# Design review: a minibinder for an Oscillospiraceae Hpt domain-containing protein

The target is an Hpt domain-containing protein from Oscillospiraceae.

Target sequence: MKLEQAADSLKMDLKTTLSRFGGQEQLLMRFLTRLPGDPTFRQLEDAMAAKDWKMVEMSAHTLKGVAANLGLEELRFACDAVVVAVRQGRTEQLPQLMPAVREAFESACRIIGQLEG

Starting binder sequence: SDEFIEFMEEVVRFLESMGGDPELVERLKRAAKARDRSEVLEVLEELKEESDPPTASILALIIRML

All structures and outcomes described here come from computation, and none from experiment.

## 1. F7W

F7W is predicted to make the binder bind much worse than the starting design. In helix 1, F7 rests against target L27 and R30. Tryptophan keeps R30 but trades L27 for F31 and R34, while binder L61 loses target N69. The larger ring probably cannot fit where phenylalanine sits. The starting design stays.

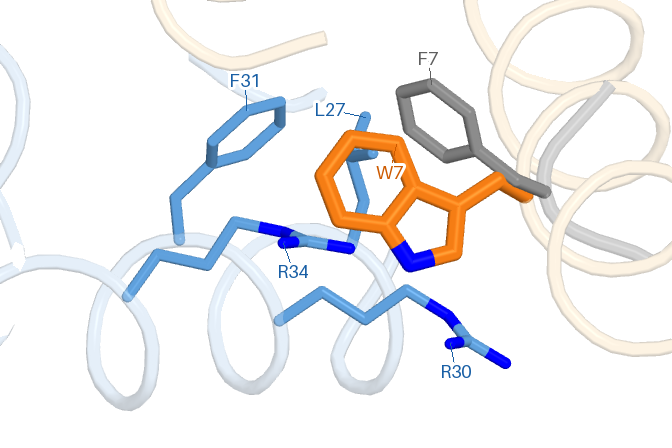
F7W beside target L27, R30, F31 and R34, with the old side chain in gray, the new one in orange and target residues in blue. Each close-up shows one of several predicted models, with close polar atoms joined by dashes; some don't hold up in repeat predictions, and the text doesn't count them.

## 2. M18F and I58L

Together, M18F and I58L strongly disfavor predicted binding. M18, in helix 1, touches target G22, whereas phenylalanine finds no lasting partner. In helix 4, leucine at 58 keeps target F21 and N69 but gives up R20. Binder L61 also loses F21 and N69, and new contacts with target R34 and T62 apparently do not compensate. Either substitution could be responsible, and neither is kept.

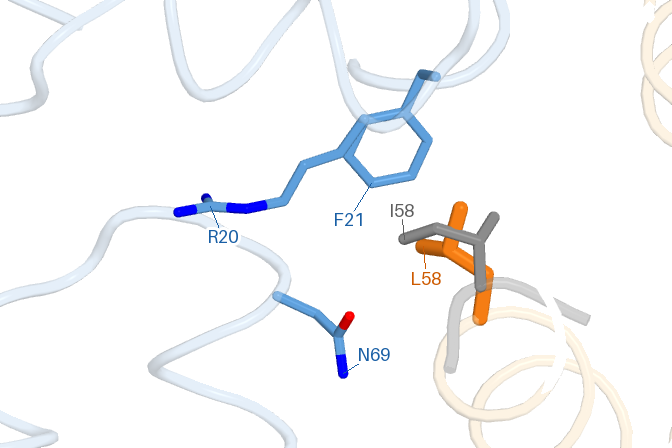
I58L with target R20, F21 and N69.

## 3. S17A and L61M

For S17A with L61M, the model expects binding to rise. Alanine in helix 1 stays against target G22 but gives up serine's hydrogen bond to its backbone. In helix 4, M61 meets the same target residues as leucine: F21, F31, V66 and N69. Binder S57 gains a backbone hydrogen bond to N69. Flexible methionine may fit this largely hydrophobic patch more comfortably, though this variant alone cannot separate the substitutions. It becomes the best design so far.

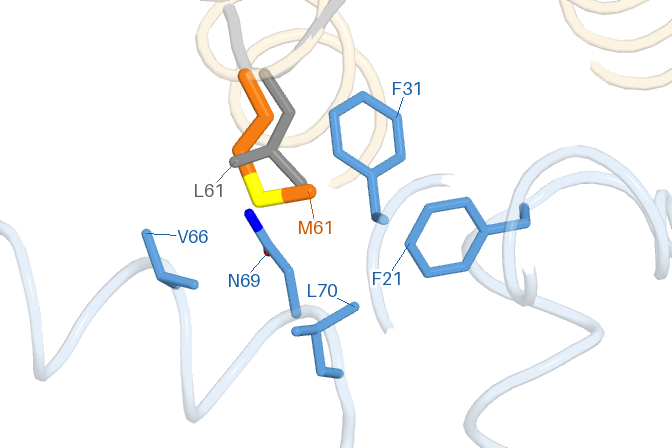
L61M among target F21, F31, V66, N69 and L70.

## 4. F14M and R64Q

The variant with F14M and R64Q is a predicted equivalent of the best design so far. Methionine preserves the hydrophobic contacts of F14, in helix 1, with target F21 and L27. Q64, in helix 4, loses arginine's salt bridge to target D38, hydrogen bond to T40 and contact with T62. Meanwhile, binder R13 and M18 reach target Q24 and R20, respectively. Arginine's contacts may be dispensable, or the gains may offset their loss. The pair is not carried forward.

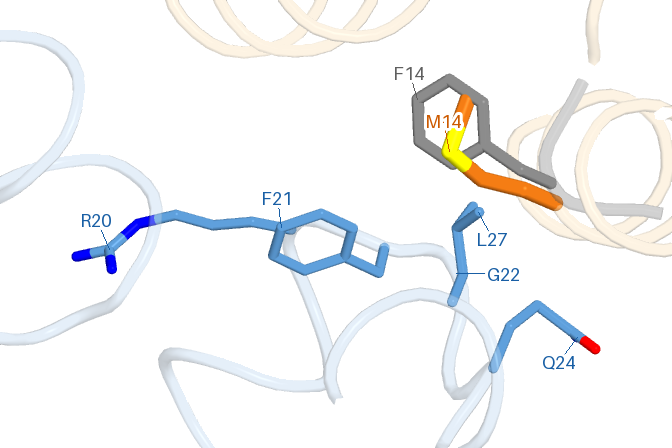
F14M with target R20, F21, G22, Q24 and L27.

## 5. E10D and A17I

E10D and A17I make the binder much worse in the prediction. In helix 1, the shorter aspartate keeps E10's salt bridge to target R30 but no longer reaches Q26 or L27. Isoleucine at 17 meets target Q24 instead of G22, and binder F7 and M18 lose L27 and G22, respectively. Lost reach at 10 or crowding at 17 could each displace the helix. Both are discarded.

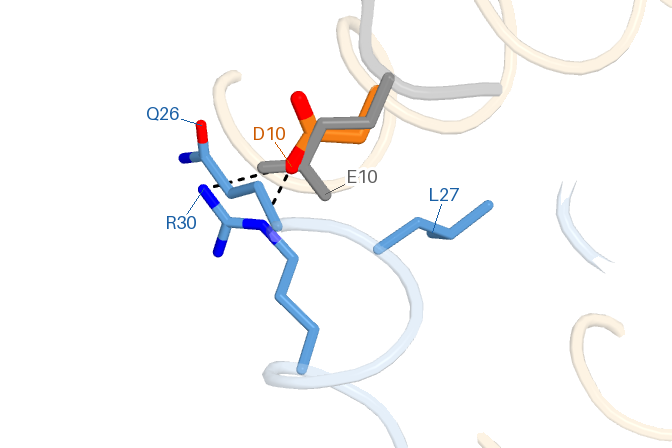
E10D beside target Q26, L27 and R30.

## 6. S57T

S57T, in helix 4, disfavors modelled binding. S57 hydrogen-bonds to target N69 through both side chain and backbone, while threonine only grazes it. Binder I58 also loses N69, and M61 loses target F21 and V66. Threonine still has a hydroxyl, so its extra methyl group probably disturbs a close fit. Serine stays.

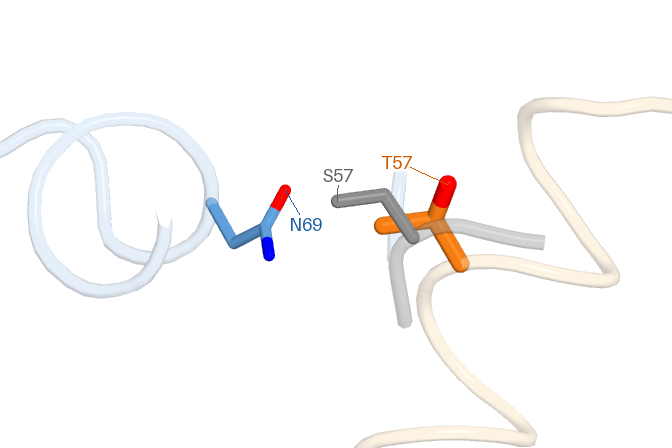
S57T next to target N69.

## 7. I62Y

For I62Y, the model expects binding to fall sharply. Binder I62, in helix 4, lies against target F31, and tyrosine extends to L27 as well. Helix 1 loses ground: F7 leaves L27, E10 leaves target Q26, and E3 loses its salt bridge to target R30. The bulky ring seems to compete with the binder's other helix for space, and isoleucine is retained.

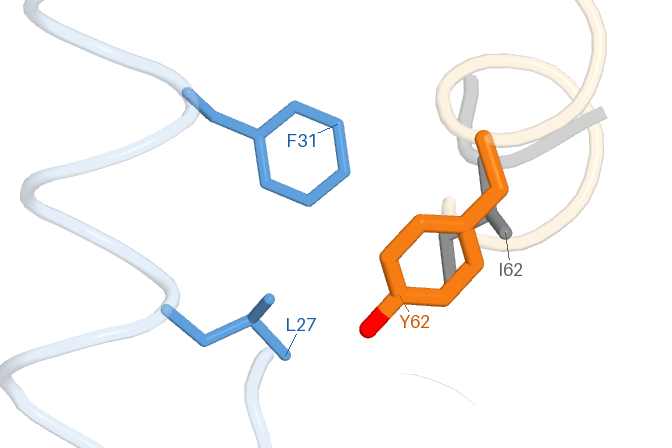
I62Y with target L27 and F31.

## 8. E10L and S57K

The predicted verdict on E10L with S57K is an impaired binder. Leucine keeps target Q26 and L27 but cannot form a salt bridge with R30, and binder E3 loses its own. K57 gives up the hydrogen bonds to target N69. As with S57T, M61 leaves target F21 and V66, this time touching L70. Both substitutions remove polar interactions, so either may be at fault, and neither is adopted.

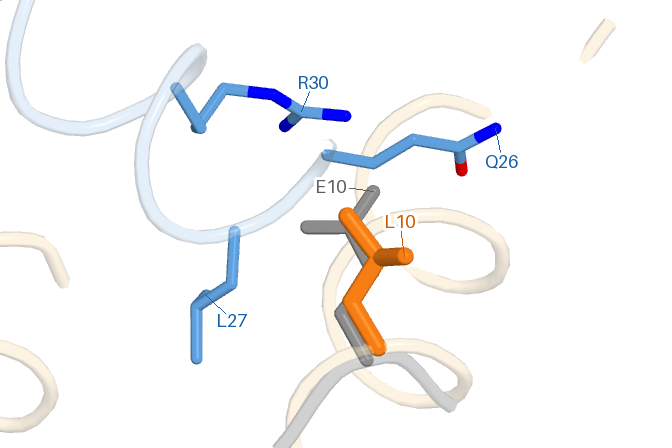
E10L beside target Q26, L27 and R30.

## 9. F14V and S57D

F14V and S57D are predicted to make binding much weaker. The smaller valine keeps target F21 but exchanges L27 for Q24, and binder A17 and M18 both leave target G22. Aspartate, like the other replacements for S57, only brushes target N69, and M61 again shifts from F21 to L70. Both helices appear unsettled, so the effect cannot be assigned to one substitution. The pair is dropped.

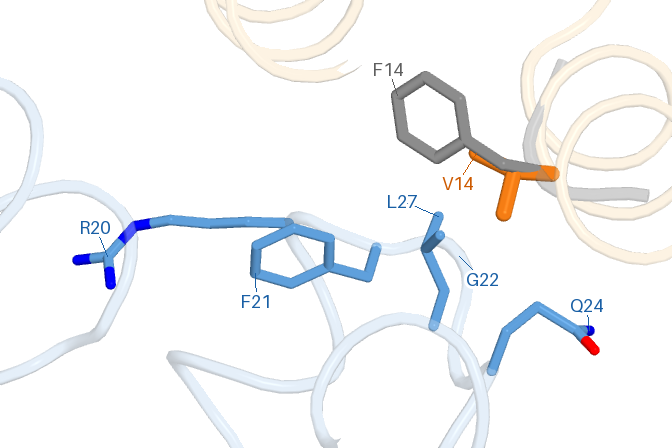
F14V with target R20, F21, G22, Q24 and L27.

## 10. A17S

A17S has a neutral influence on predicted binding. Restoring serine recovers the hydrogen bond to the backbone of target G22, with no evident benefit, so either small residue seems to suit this loop. Because the variant differs from the starting design only by L61M, it points to methionine as the source of the gain in variant 3. A17 stays.

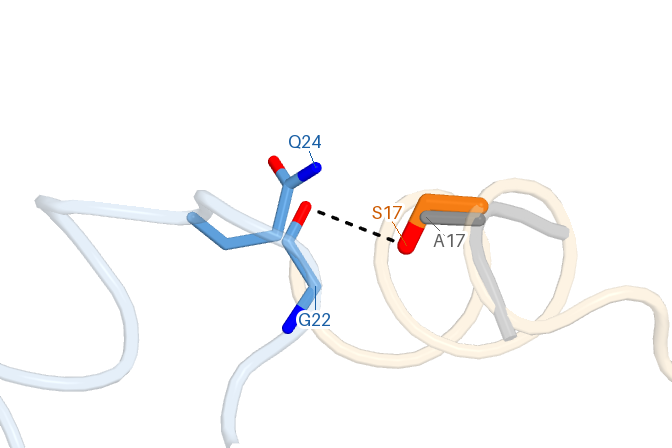
A17S near target G22 and Q24.

## 11. F7V and F14G

With F7V and F14G, the model expects binding to fall. V7 keeps target R30 but loses L27, and G14, with no side chain, only skims F21, G22 and Q24. Binder V11 moves onto L27, E6 forms a salt bridge with R30, and R13 hydrogen-bonds to Q24. These new contacts may partly make up for the missing rings, but both phenylalanines are kept.

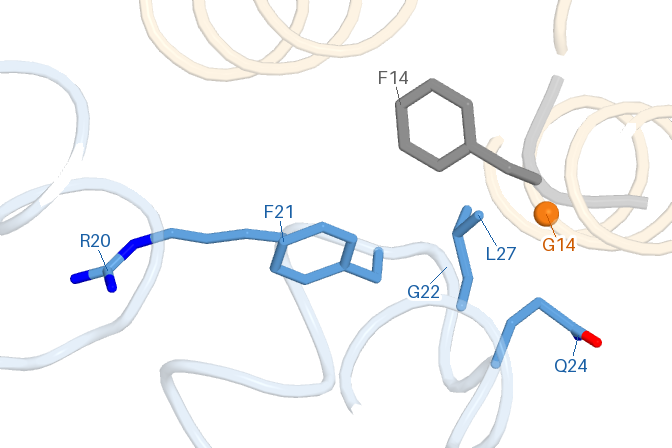
F14G with target R20, F21, G22, Q24 and L27.

## 12. E10K and M65R

The variant with E10K and M65R is modelled as an impaired binder. K10 still touches target Q26 and L27, but puts a positive charge where glutamate paired with R30. At the end of helix 4, M65 lies against target R30, F31 and R34. Arginine leaves R30 and gains a salt bridge to D38, but sits close to the positive R34. Repulsion at either site plausibly outweighs that gain. Neither substitution is kept.

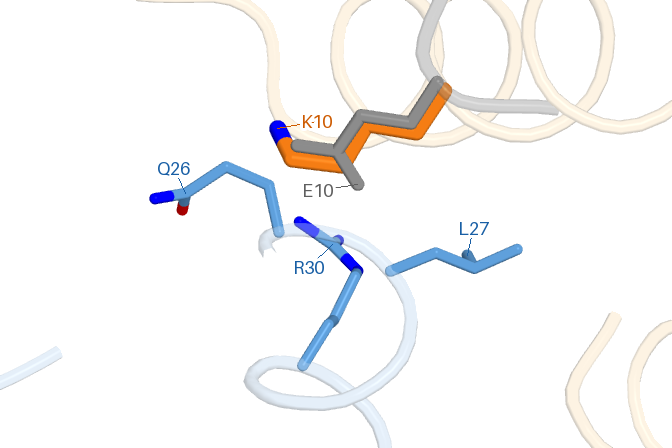
E10K beside target Q26, L27 and R30.

## 13. E6Q and E10K

E6Q with E10K is predicted to make the binder bind much worse. E6, in helix 1, is only marginally in contact with target R30, and glutamine has no stable partner. K10 retains target Q26 alone, and binder E3 loses its salt bridge to R30. Stripping negative charge from this face probably leaves that arginine without a good partner. Both glutamates stay.

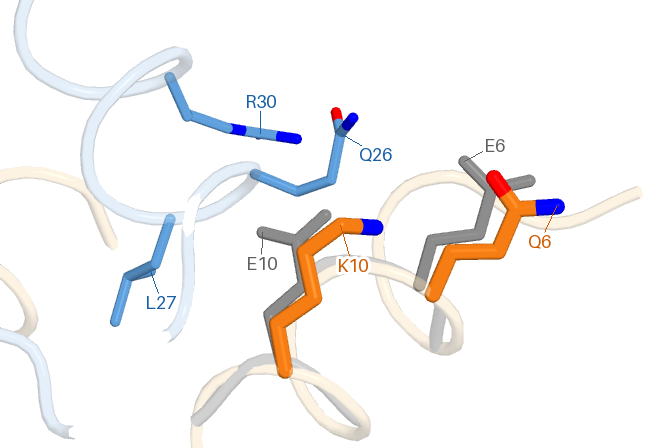
E6Q and E10K with target Q26, L27 and R30.

## 14. F7M

F7M has no clear influence on modelled binding. Methionine keeps target R30 and loses L27, while binder M61 and M65 gain target L70 and D38, respectively. Tryptophan also loses L27, so that contact alone cannot explain the outcome in variant 1. Position 7 seems to tolerate a flexible hydrophobic chain better than extra bulk. F7 is retained.

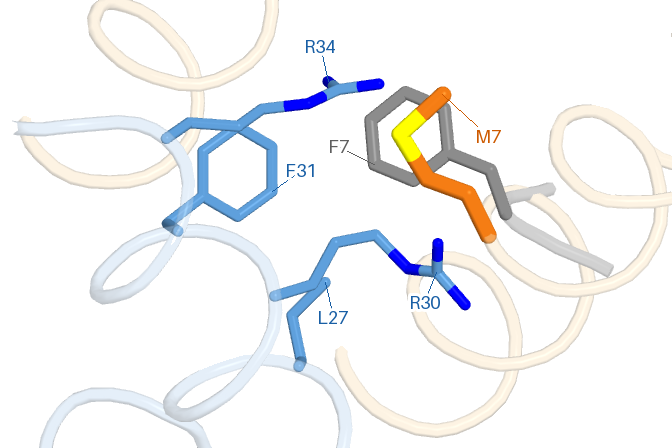
F7M beside target L27, R30, F31 and R34.

## 15. F14V and I58F

For F14V with I58F, the model expects a steep fall in binding. It cannot place the binder reliably, so there are no new contacts to interpret. F14 and I58 both touch target F21 in the best design so far, and shrinking one while enlarging the other may spoil their fit around it. The variant is discarded.

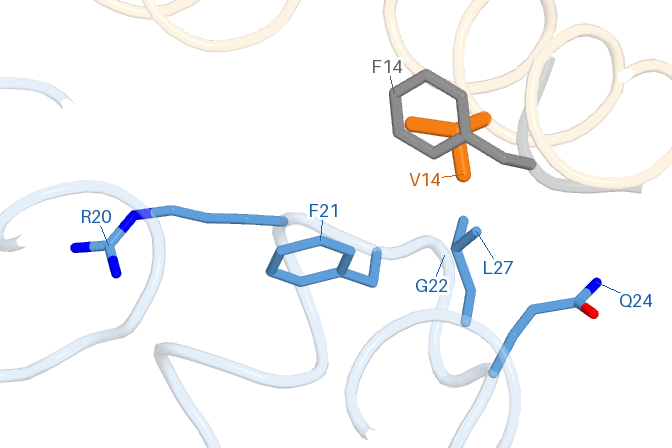
F14V with target R20, F21, G22, Q24 and L27.

## 16. F14I and R64A

The predicted verdict on F14I with R64A is a severely impaired binder. The binding geometry is again too uncertain for contacts to explain the result. Alanine cannot reproduce arginine's bonds to target D38 and T40, but variant 4 tolerates their loss. That casts suspicion on the β-branched isoleucine, which, like valine, may fit poorly against target F21 and L27, although it is never tested alone. Neither substitution is adopted.

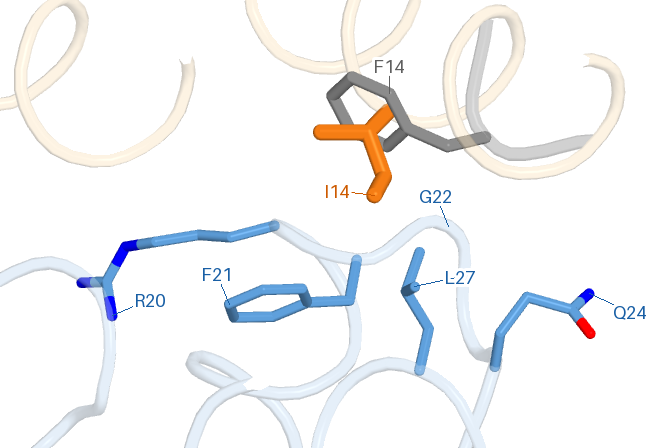
F14I with target R20, F21, G22, Q24 and L27.

## 17. E6W

E6W is predicted to leave binding about the same. Like glutamate, tryptophan only grazes target R30, so position 6 appears peripheral. Its charge is dispensable here, which suggests that E10K is the main problem in variant 13, though the contacts do not fully explain why that variant fares so poorly. E6 stays.

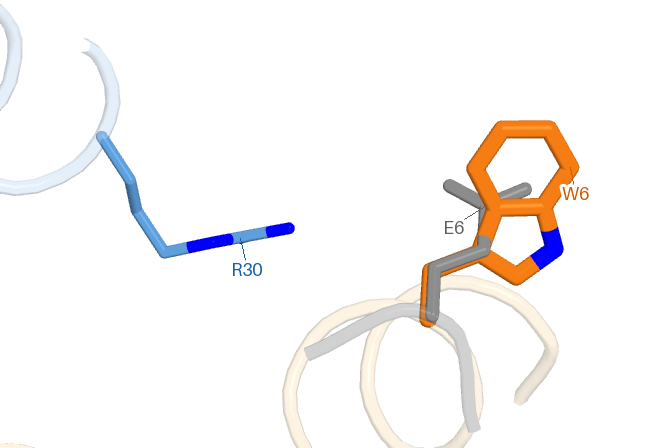
E6W near target R30.

## 18. M65A

M65A favors predicted binding. Alanine keeps methionine's contact with target F31 and gives up those with R30 and R34. A small, neutral side chain may leave these arginines more room, which also fits the result with M65R, although the contacts alone do not establish the cause. This variant becomes the best design so far.

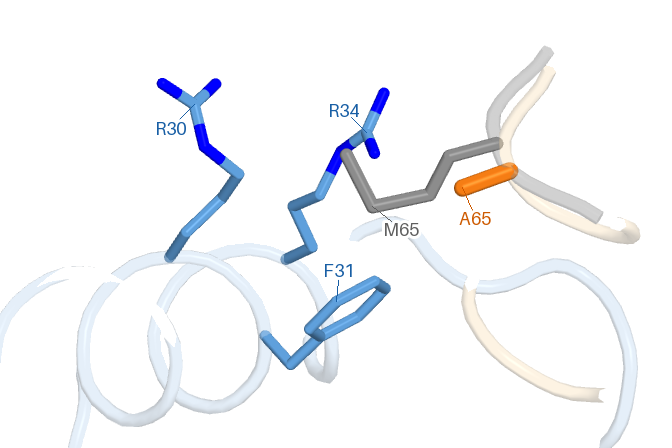
M65A with target R30, F31 and R34.

## The final design

The best design overall carries S17A, L61M and M65A. It is predicted to bind much better than the starting design, and its interface is modelled with confidence.

Final binder sequence: SDEFIEFMEEVVRFLEAMGGDPELVERLKRAAKARDRSEVLEVLEELKEESDPPTASILAMIIRAL

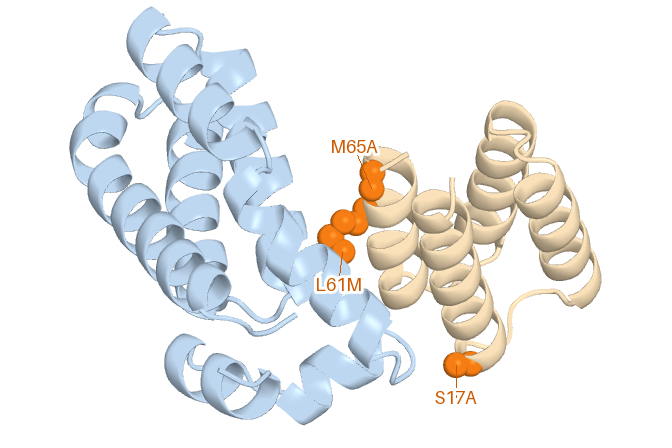
The final complex, with the target in pale blue, the binder in pale orange and the side chains that differ from the start as orange spheres.

## What this target wants from a binder

The predictions favor a hydrophobic surface from binder helices 1 and 4 that covers target F21, L27, F31 and V66. Phenylalanine suits positions 7 and 14, with methionine a plausible alternative at either. Methionine is preferred to leucine at 61 and alanine to methionine at 65. I58, I62 and M18 are worth keeping, though few alternatives are tested.

Around that surface, the predictions favor glutamate at 10, which joins binder E3 in pairing with target R30, and serine at 57 to hydrogen-bond with target N69. Position 17 suits alanine or serine against target G22. Binder R13 hydrogen-bonds to target Q26 but is never varied. Position 6 looks permissive, and R64 may be replaceable despite its bonds to target D38 and T40.

The predictions argue most directly against tryptophan at 7, tyrosine at 62 and threonine at 57. Paired substitutions also warn against β-branched residues at 14, bulk at 17, and positive charges facing target R30 or R34. Extra contacts are an unreliable guide here: larger side chains at 7 and 62 touch more of the target yet lower predicted binding, while a smaller one at 65 touches less and raises it.